The site on this MacB-like periplasmic core domain-containing protein from Paenibacillaceae posed a problem of mixed chemistry. Its loops and strands set aromatic rings among acidic and basic side chains, so a binder had to cover nonpolar surface without burying unpartnered charges. The starting design was a 64-residue minibinder. All structures and outcomes here were computed rather than measured, so every effect on binding is a prediction.

Target sequence: MSMTDAHIISLASVFNTKGVSTQDPTYVAQLDHVHSSIPGEIFPSDEIISYGGIPFFFPLTETVDNDVISCDGQIIEVNAQSSFQTLAFLGFSLFGDYQDKFIIRYVDGMEKEARFGLTNWKQYKTGTPLFGEQIAMSLPYYVENMILTELPRTIWLQKVSLQYPERIKQIILPRNPYLIIIALTLCNV

Starting binder sequence: SLTPRELRMLEFYLEKQAIKQAAAEDGDENSIAARALRDRWPVNDDDEDDEAEHIDYLMRKAAQ

Computed backbone of the complex, before any changes:
Amino acid sequence: MSMTDAHIISLASVFNTKGVSTQDPTYVAQLDHVHSSIPGEIFPSDEIISYGGIPFFFPLTETVDNDVISCDGQIIEVNAQSSFQTLAFLGFSLFGDYQDKFIIRYVDGMEKEARFGLTNWKQYKTGTPLFGEQIAMSLPYYVENMILTELPRTIWLQKVSLQYPERIKQIILPRNPYLIIIALTLCNV
Amino acid sequence: SLTPRELRMLEFYLEKQAIKQAAAEDGDENSIAARALRDRWPVNDDDEDDEAEHIDYLMRKAAQ
Repeated sequence: MSMTDAHIISLASVFNTKGVSTQDPTYVAQLDHVHSSIPGEIFPSDEIISYGGIPFFFPLTETVDNDVISCDGQIIEVNAQSSFQTLAFLGFSLFGDYQDKFIIRYVDGMEKEARFGLTNWKQYKTGTPLFGEQIAMSLPYYVENMILTELPRTIWLQKVSLQYPERIKQIILPRNPYLIIIALTLCNV
Repeated sequence: SLTPRELRMLEFYLEKQAIKQAAAEDGDENSIAARALRDRWPVNDDDEDDEAEHIDYLMRKAAQ
């Protein structure tokens, strides 16, 4: 049931950050000032992969194109054809652990806040998320300044409950640039 | 000059510091500043050194 009732949200128009490393040194991936990035060699590219029973689309990453979102109030057009109970996403926080909110705009003009927390990708002490996330990916290393660095990083699966039973028109992202969103899917799990 | 994302990161940091300063000066756990701080930063600042290095880099880059 849950696998067949999902709406993968296209993020191509709102990616604003090159967060996944490439083999080509001219394609600079940079999450922070020391050029931290997700290692492209172990990261999905141009495919759909399920985490926690929820499908997520990953863009082609061996390119110059941006492949993650640093949150800055982007307005995502959804135009869902049915209602959904869950907004699921893959992501992590930089430089700390944060709480914030999505603004969900429904087709009937209603707006609702959908609050969430997102744990630092450095949260590796026990693998324990602070806000009820599940582990989507455990990266045994990451890239820093073009060098593979054997310190673990985590990409979280976060699920946000949606209480209003209407079709979603738009989702507005929070204005917190330390929040990194990789993929976003509506579902009923 | 700073990229749009770098500028927003610097702006976000400065907003956080202003809220933290206001909350500290007030000393009231229920002040507007204290509630704003808890609303966005409900956990500690364990990465504060890494953030400071990032901001120092952005400030130097902006000065060029």

The variant with binder swaps Asp39 to Glu and Glu53 to Asp was predicted to behave much like the starting design. In the binder's loop, Asp39 had formed a salt bridge and a backbone hydrogen bond with target Arg115, which the longer glutamate only grazed. Position 53, in helix 3, stayed marginal to the interface. The starting sequence remained the working design.

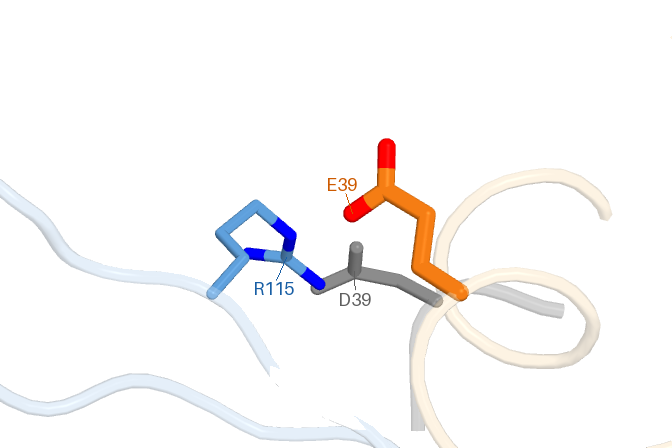
Asp39 to Glu beside target Arg115, with the old side chain in gray, the new one in orange and the target in blue. Dashes in these pictures mark polar contacts in a single prediction; the text follows the consensus of the predictions, so the two can differ.

Once Trp41 to Tyr and His54 to Phe were made, the modelled interaction strengthened. Either ring at loop position 41 lay against target Tyr98. In helix 3, Phe54 gave up histidine's hydrogen bonds to target His33 but still covered target Asp32, His33 and Phe95, a partly aromatic patch that may suit a less polar ring. Binder Lys16 and the Arg38 backbone gained hydrogen bonds to target Tyr98 and Gln99, respectively. Both swaps were carried forward, their separate contributions unknown.

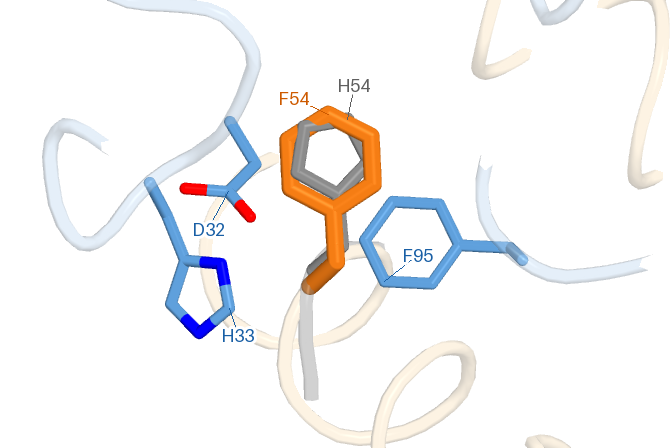
His54 to Phe, with target Asp32, His33 and Phe95.

The Lys16 to Leu and Arg40 to Leu variant was predicted to bind worse than the working design. In helix 1, Leu16 lost the hydrogen bond to target Tyr98. In the loop, Leu40 kept its backbone pairing with target Gln99 but lost a salt bridge to target Asp100 and a hydrogen bond to the target Arg175 backbone. Shedding polar contacts without new packing probably accounted for the decline.

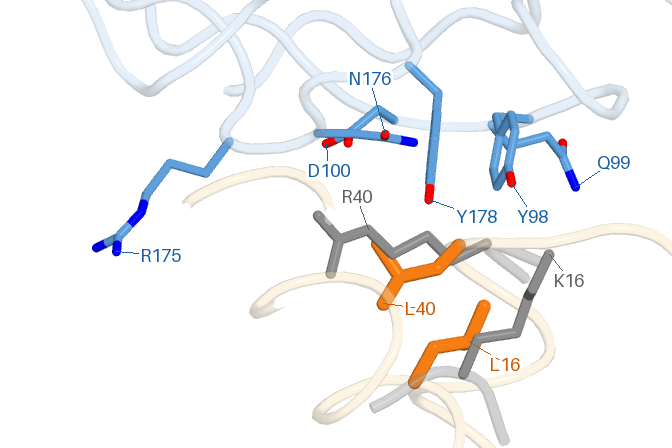
Arg40 to Leu and Lys16 to Leu, with target Tyr98, Gln99, Asp100 and Arg175.

The variant combining Arg5 to Leu with Asp39 to Leu behaved as a compromised binder in the models. Arg5 had reached from helix 1 to hydrogen-bond with target Ser70 and the target Leu31 backbone, whereas leucine merely rested against the serine. Leu39 lost the backbone hydrogen bond to target Arg115, and binder Tyr41 came off target Tyr98. Either swap could have been responsible, and neither was kept.

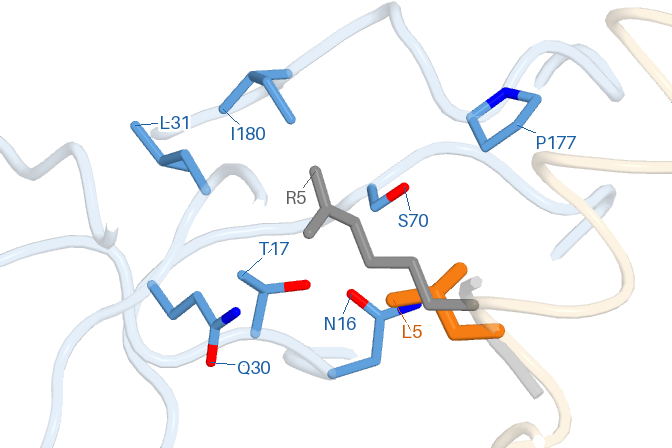
Arg5 to Leu, with target Thr17, Gln30, Leu31 and Ser70.

With Arg8 to Leu and Tyr13 to Leu in helix 1, the predicted interaction was severely undermined. Leu8 still touched target Asp72 but could not form arginine's salt bridge, perhaps leaving that carboxylate covered and unpartnered. Leu13 gained contact with target Tyr178, while binder Lys16 and Asp39 lost hydrogen bonds and Glu51 left target Phe95. The large drop could not be assigned to one swap.

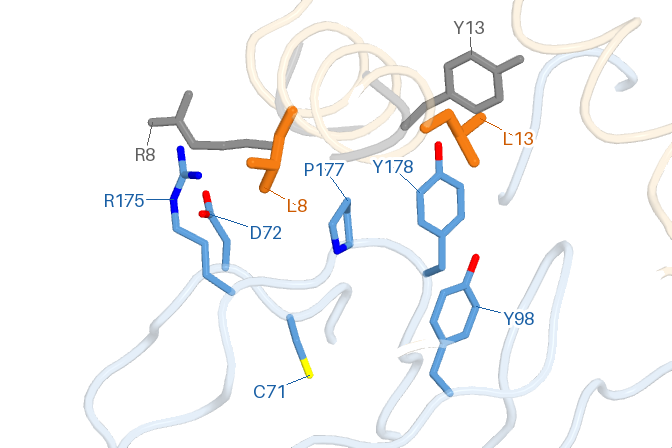
Arg8 to Leu and Tyr13 to Leu, with target Asp72, Arg175, Pro177 and Tyr178.

The Asp46 to Glu and Glu51 to Leu variant was predicted to bind better. Leu51, in helix 3, lost glutamate's hydrogen bond to target Tyr178 but stayed against that ring and target Phe95, where a hydrocarbon is plausibly cheaper to bury than a charge. Binder Phe54 and the Met9 backbone also gained contacts with target Tyr178. The improvement came although loop residue 46 lost its salt bridge to target Lys125, and binder Lys16 its hydrogen bond. Both swaps entered the working design.

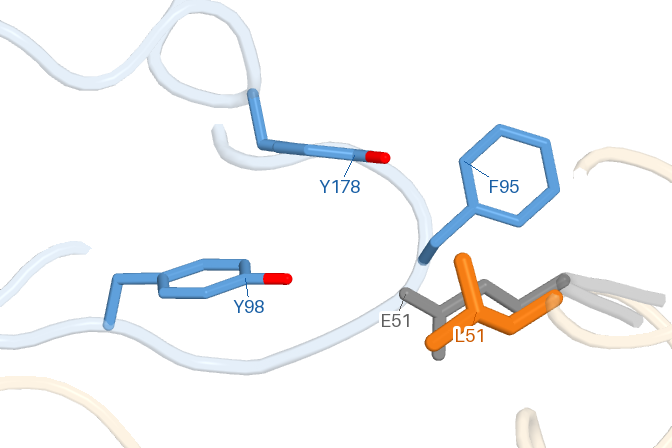
Glu51 to Leu, with target Phe95, Tyr98 and Tyr178.

The variant carrying Arg8 to Asn and Met9 to Tyr behaved as a weaker binder in the calculations. Asn8 replaced the salt bridge to target Asp72 with a hydrogen bond, and Tyr9 kept methionine's contacts with target Pro177 and Tyr178. Nearby, binder Arg5 lost its hydrogen bonds to target Leu31 and Ser70, suggesting that the pair had unsettled this end of helix 1.

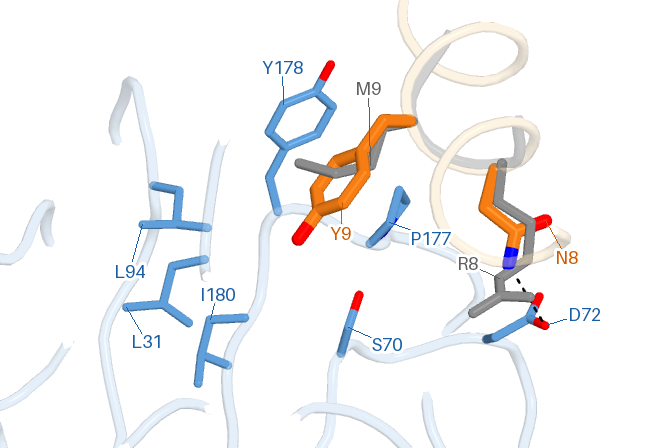
Met9 to Tyr and Arg8 to Asn, with target Leu31, Ser70, Asp72, Pro177 and Tyr178.

Once Arg8 to Ser and Arg40 to Gln were made, the modelled interaction was roughly preserved. Ser8 touched target Pro177 but no longer target Asp72. Gln40 exchanged the salt bridge to target Asp100 for a hydrogen bond, released target Arg175 and paired its backbone with target Gln99. Neither salt bridge seemed indispensable, although opposing effects could have cancelled. The working design kept both arginines.

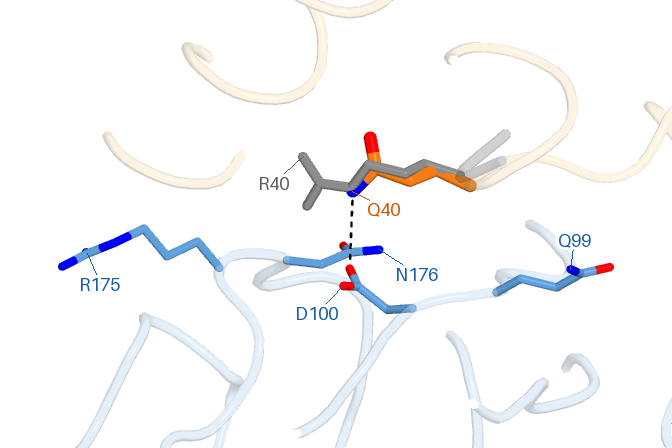
Arg40 to Gln, with target Gln99, Asp100, Arg175 and Asn176.

The Arg40 to Gly variant bound better in the predictions. Arginine's links to target Asp100 and Arg175 disappeared, while Gly40 made a backbone hydrogen bond with target Gln99 and binder Phe12 shifted from target Tyr98 to Arg175. Glycine's conformational freedom may have let the loop settle against the target strand. Leucine and glutamine had made the same backbone bond, so that bond alone was an unlikely explanation. Gly40 joined the working design.

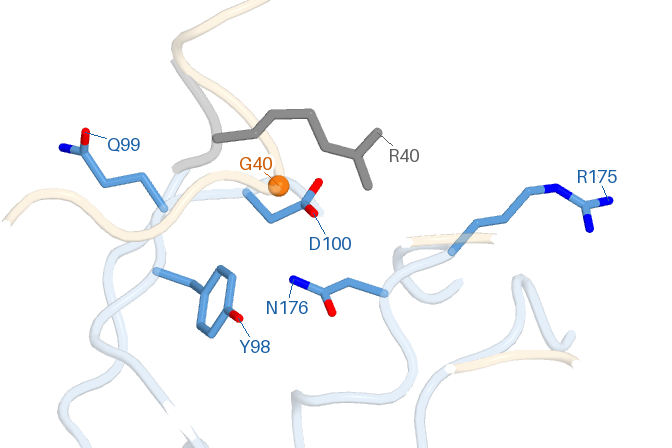
Arg40 to Gly, with target Tyr98, Gln99, Asp100 and Arg175.

The variant with Asp47 to Leu and Tyr57 to Thr was computed to be a poorer binder. In the loop, Asp47 had hydrogen-bonded to target Asn120 and Tyr124 and formed a salt bridge with target Lys125. Leucine touched the first two but made none of these bonds. Thr57, in helix 3, still met target His33. The lost polar network seemed the likelier cause, though the swaps were not separated.

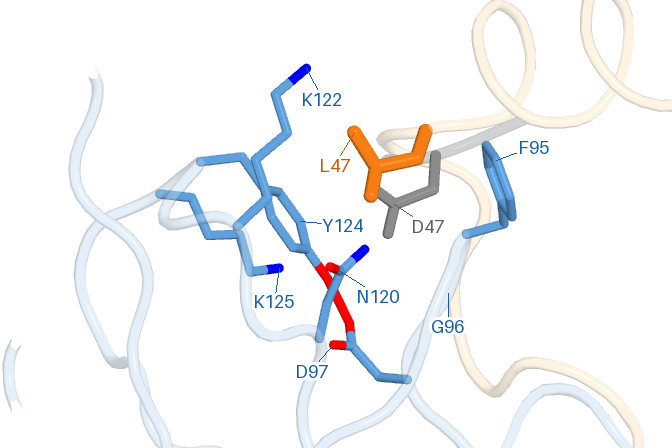
Asp47 to Leu, with target Phe95, Asn120, Tyr124 and Lys125.

After Phe12 to Val and Pro42 to Gly, the predicted interaction weakened. The Phe12 ring in helix 1 had spanned target Arg175, Asn176, Pro177 and Tyr178, of which valine reached only Asn176 and Tyr178. In the loop, Gly42 lost proline's contact with target Tyr98. Binder Arg5 also lost part of its hold. Both swaps removed nonpolar surface, which may have loosened the fit.

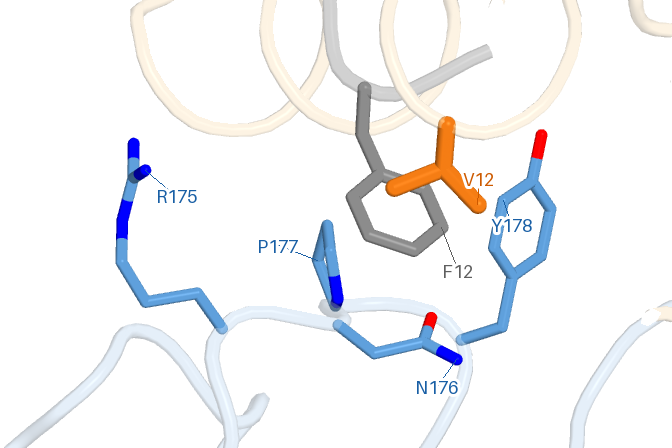
Phe12 to Val, with target Arg175, Asn176, Pro177 and Tyr178.

The Asp39 to Ser and Gly40 to Arg variant was expected to bind worse. In the working design, Asp39 now formed salt bridges with target Lys101 and Arg115, and neutral serine lost both. The restored Arg40 hydrogen-bonded to the target Arg175 backbone, but backbone pairing of binder residues 40 and 43 with target Gln99 and Asp97 was gone. The loop appeared less well seated.

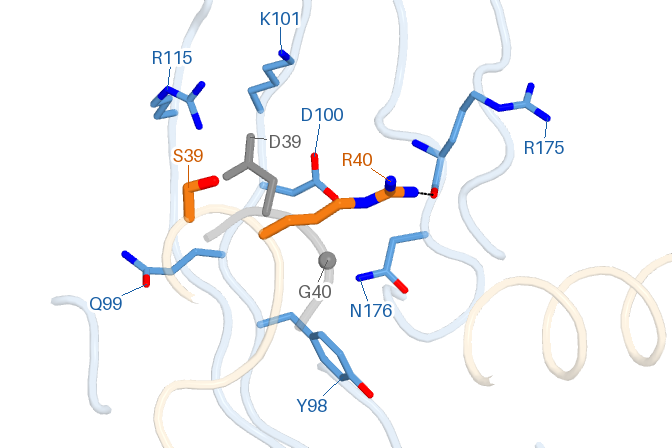
Asp39 to Ser and Gly40 to Arg, with target Gln99, Lys101, Arg115 and Arg175.

The variant pairing Phe12 to Val with Gly40 to Arg behaved as a compromised binder in the models. Val12 retained only target Tyr178, and binder Arg5 again lost contacts, although Arg40 kept the backbone bond to target Gln99. A smaller side chain at position 12 plausibly hurt, but the variant also undid the favorable glycine swap, leaving valine's own cost uncertain.

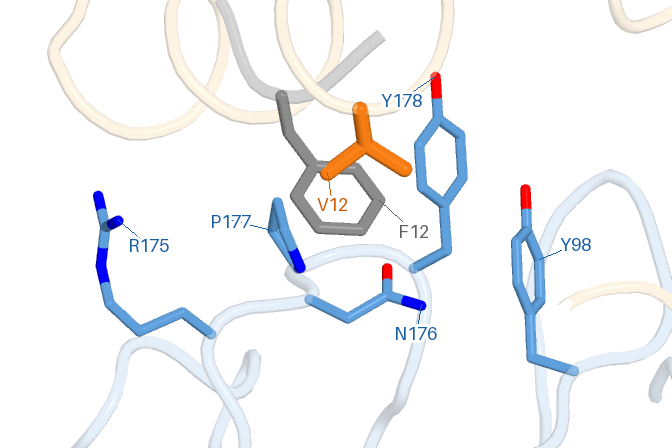
Phe12 to Val, with target Tyr98 and Arg175 through Tyr178.

Once Asp39 to Ser was made alone, the computed interaction was undermined. The salt bridges to target Lys101 and Arg115 vanished, as did the backbone bond between binder Gly40 and target Gln99. The carboxylate apparently helped hold the loop despite the like charge of target Asp100 nearby. Glutamate had been tolerated in the starting design without a salt bridge, so this dependence may have arisen as the loop changed.

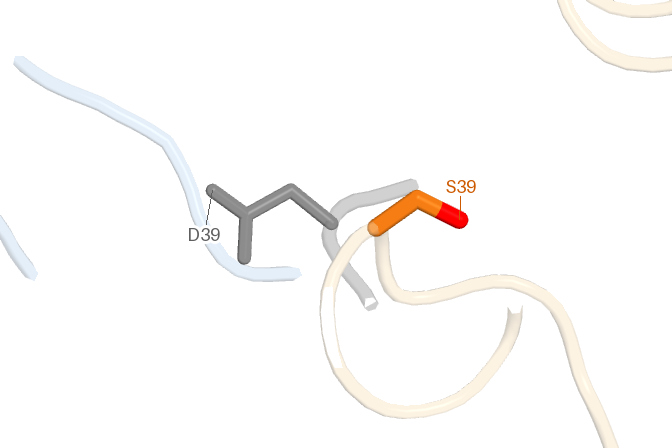
Asp39 to Ser, with the old binder laid onto the new pose.

The Asp39 to Ser and Tyr41 to Phe variant was predicted to bind worse than the working design. Ser39 again lacked the salt bridges, and this time took over from Gly40 in pairing with the target Gln99 backbone. Residue 41 only skimmed the target with or without its hydroxyl, which probably left it little chance to compensate.

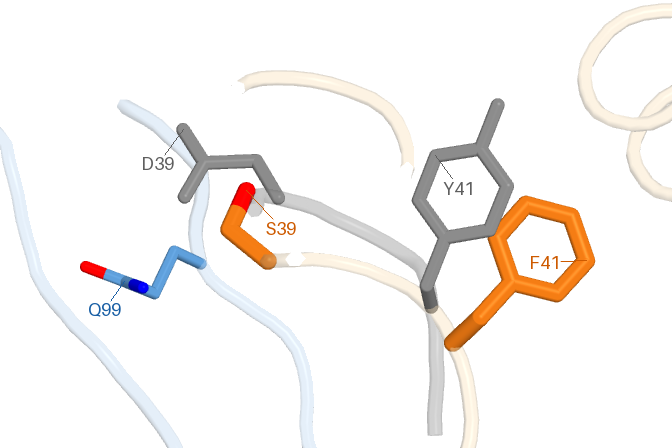
Asp39 to Ser and Tyr41 to Phe near target Gln99, with the old binder laid onto the new pose.

The variant with Phe12 to Met and Phe54 to Tyr was modelled as a weaker binder. Flexible Met12 kept most of the ring's contacts but lost target Arg175. Tyr54 stayed on target Asp32, His33 and Phe95 but lost target Tyr178, and binder Arg5 shed contacts too. Phenylalanine may have fitted either place better, but the two effects could not be told apart.

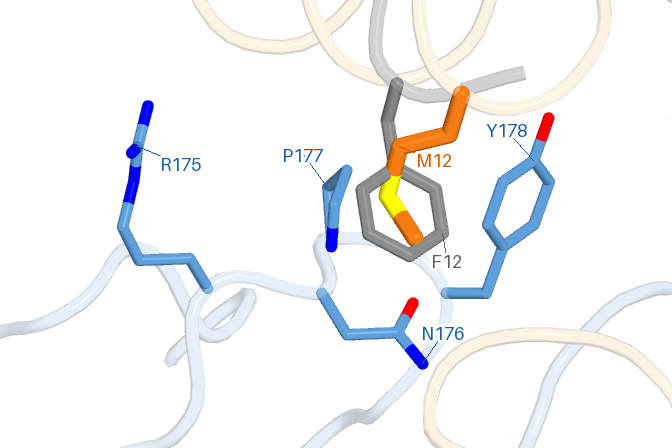
Phe12 to Met, with target Arg175, Asn176, Pro177 and Tyr178.

With Pro42 to Gly alone, the predicted interaction was weakened. Proline had rested against target Tyr98, whereas glycine made no lasting contact. Binder Phe12 also left target Arg175, and binder Asp39 moved off target Asp100. Proline probably supplied both a nonpolar face and a restraint on the loop, and it was retained.

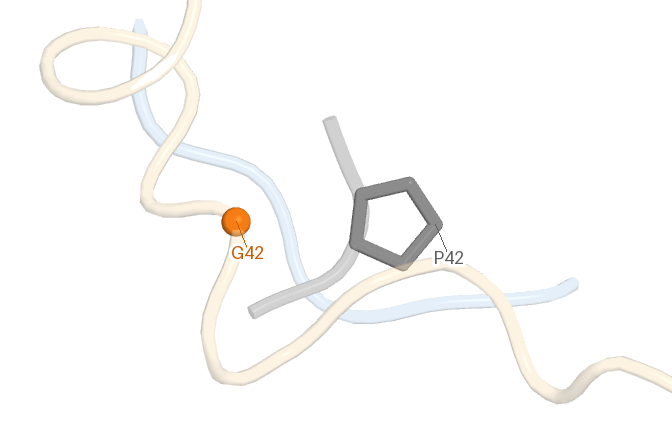
Pro42 to Gly, with the old binder superimposed on the new pose.

The best design overall carried Arg40 to Gly, Trp41 to Tyr, Asp46 to Glu, Glu51 to Leu and His54 to Phe. It was predicted to bind far better than the starting design, with a confidently modelled interface.

Final binder sequence: SLTPRELRMLEFYLEKQAIKQAAAEDGDENSIAARALRDGYPVNDEDEDDLAEFIDYLMRKAAQ

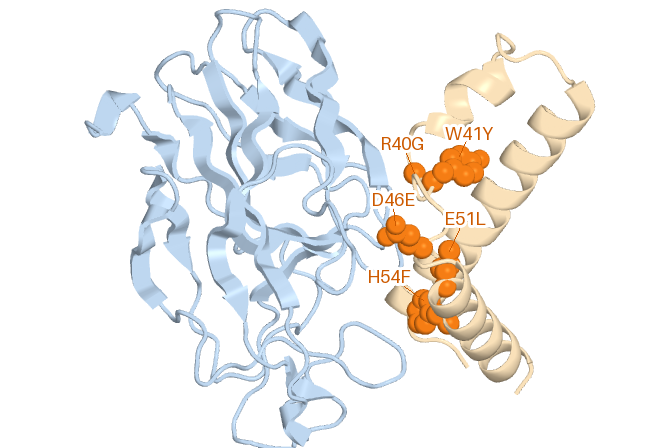
The whole final complex, with the target in pale blue, the binder in pale orange and the side chains that differ from the start as orange spheres.

The predictions favored nonpolar side chains around target Phe95, Pro177 and Tyr178, supplied by binder Met9 and Phe12 in helix 1 and Leu51 and Phe54 in helix 3. Around these they favored polar anchors: binder Arg5 for target Ser70 and nearby backbone, Asp39 for target Lys101 and Arg115, and Asp47 for target Asn120, Tyr124 and Lys125. Binder Asp50 paired with target Lys122 but was never varied. The binder's loop did best with flexible glycine at 40, beside target Gln99, and rigid proline at 42, against target Tyr98.

Single swaps supported the choices at binder positions 39, 40 and 42, while the other preferences rested on paired changes. With that caveat, the predictions argued against leucine in place of the polar anchors, against trading Phe12 for valine or methionine, and against removing the charge at 39 or the proline at 42. At position 8, facing target Asp72, serine was tolerated in place of arginine, whereas variants containing asparagine or, especially, leucine fared worse.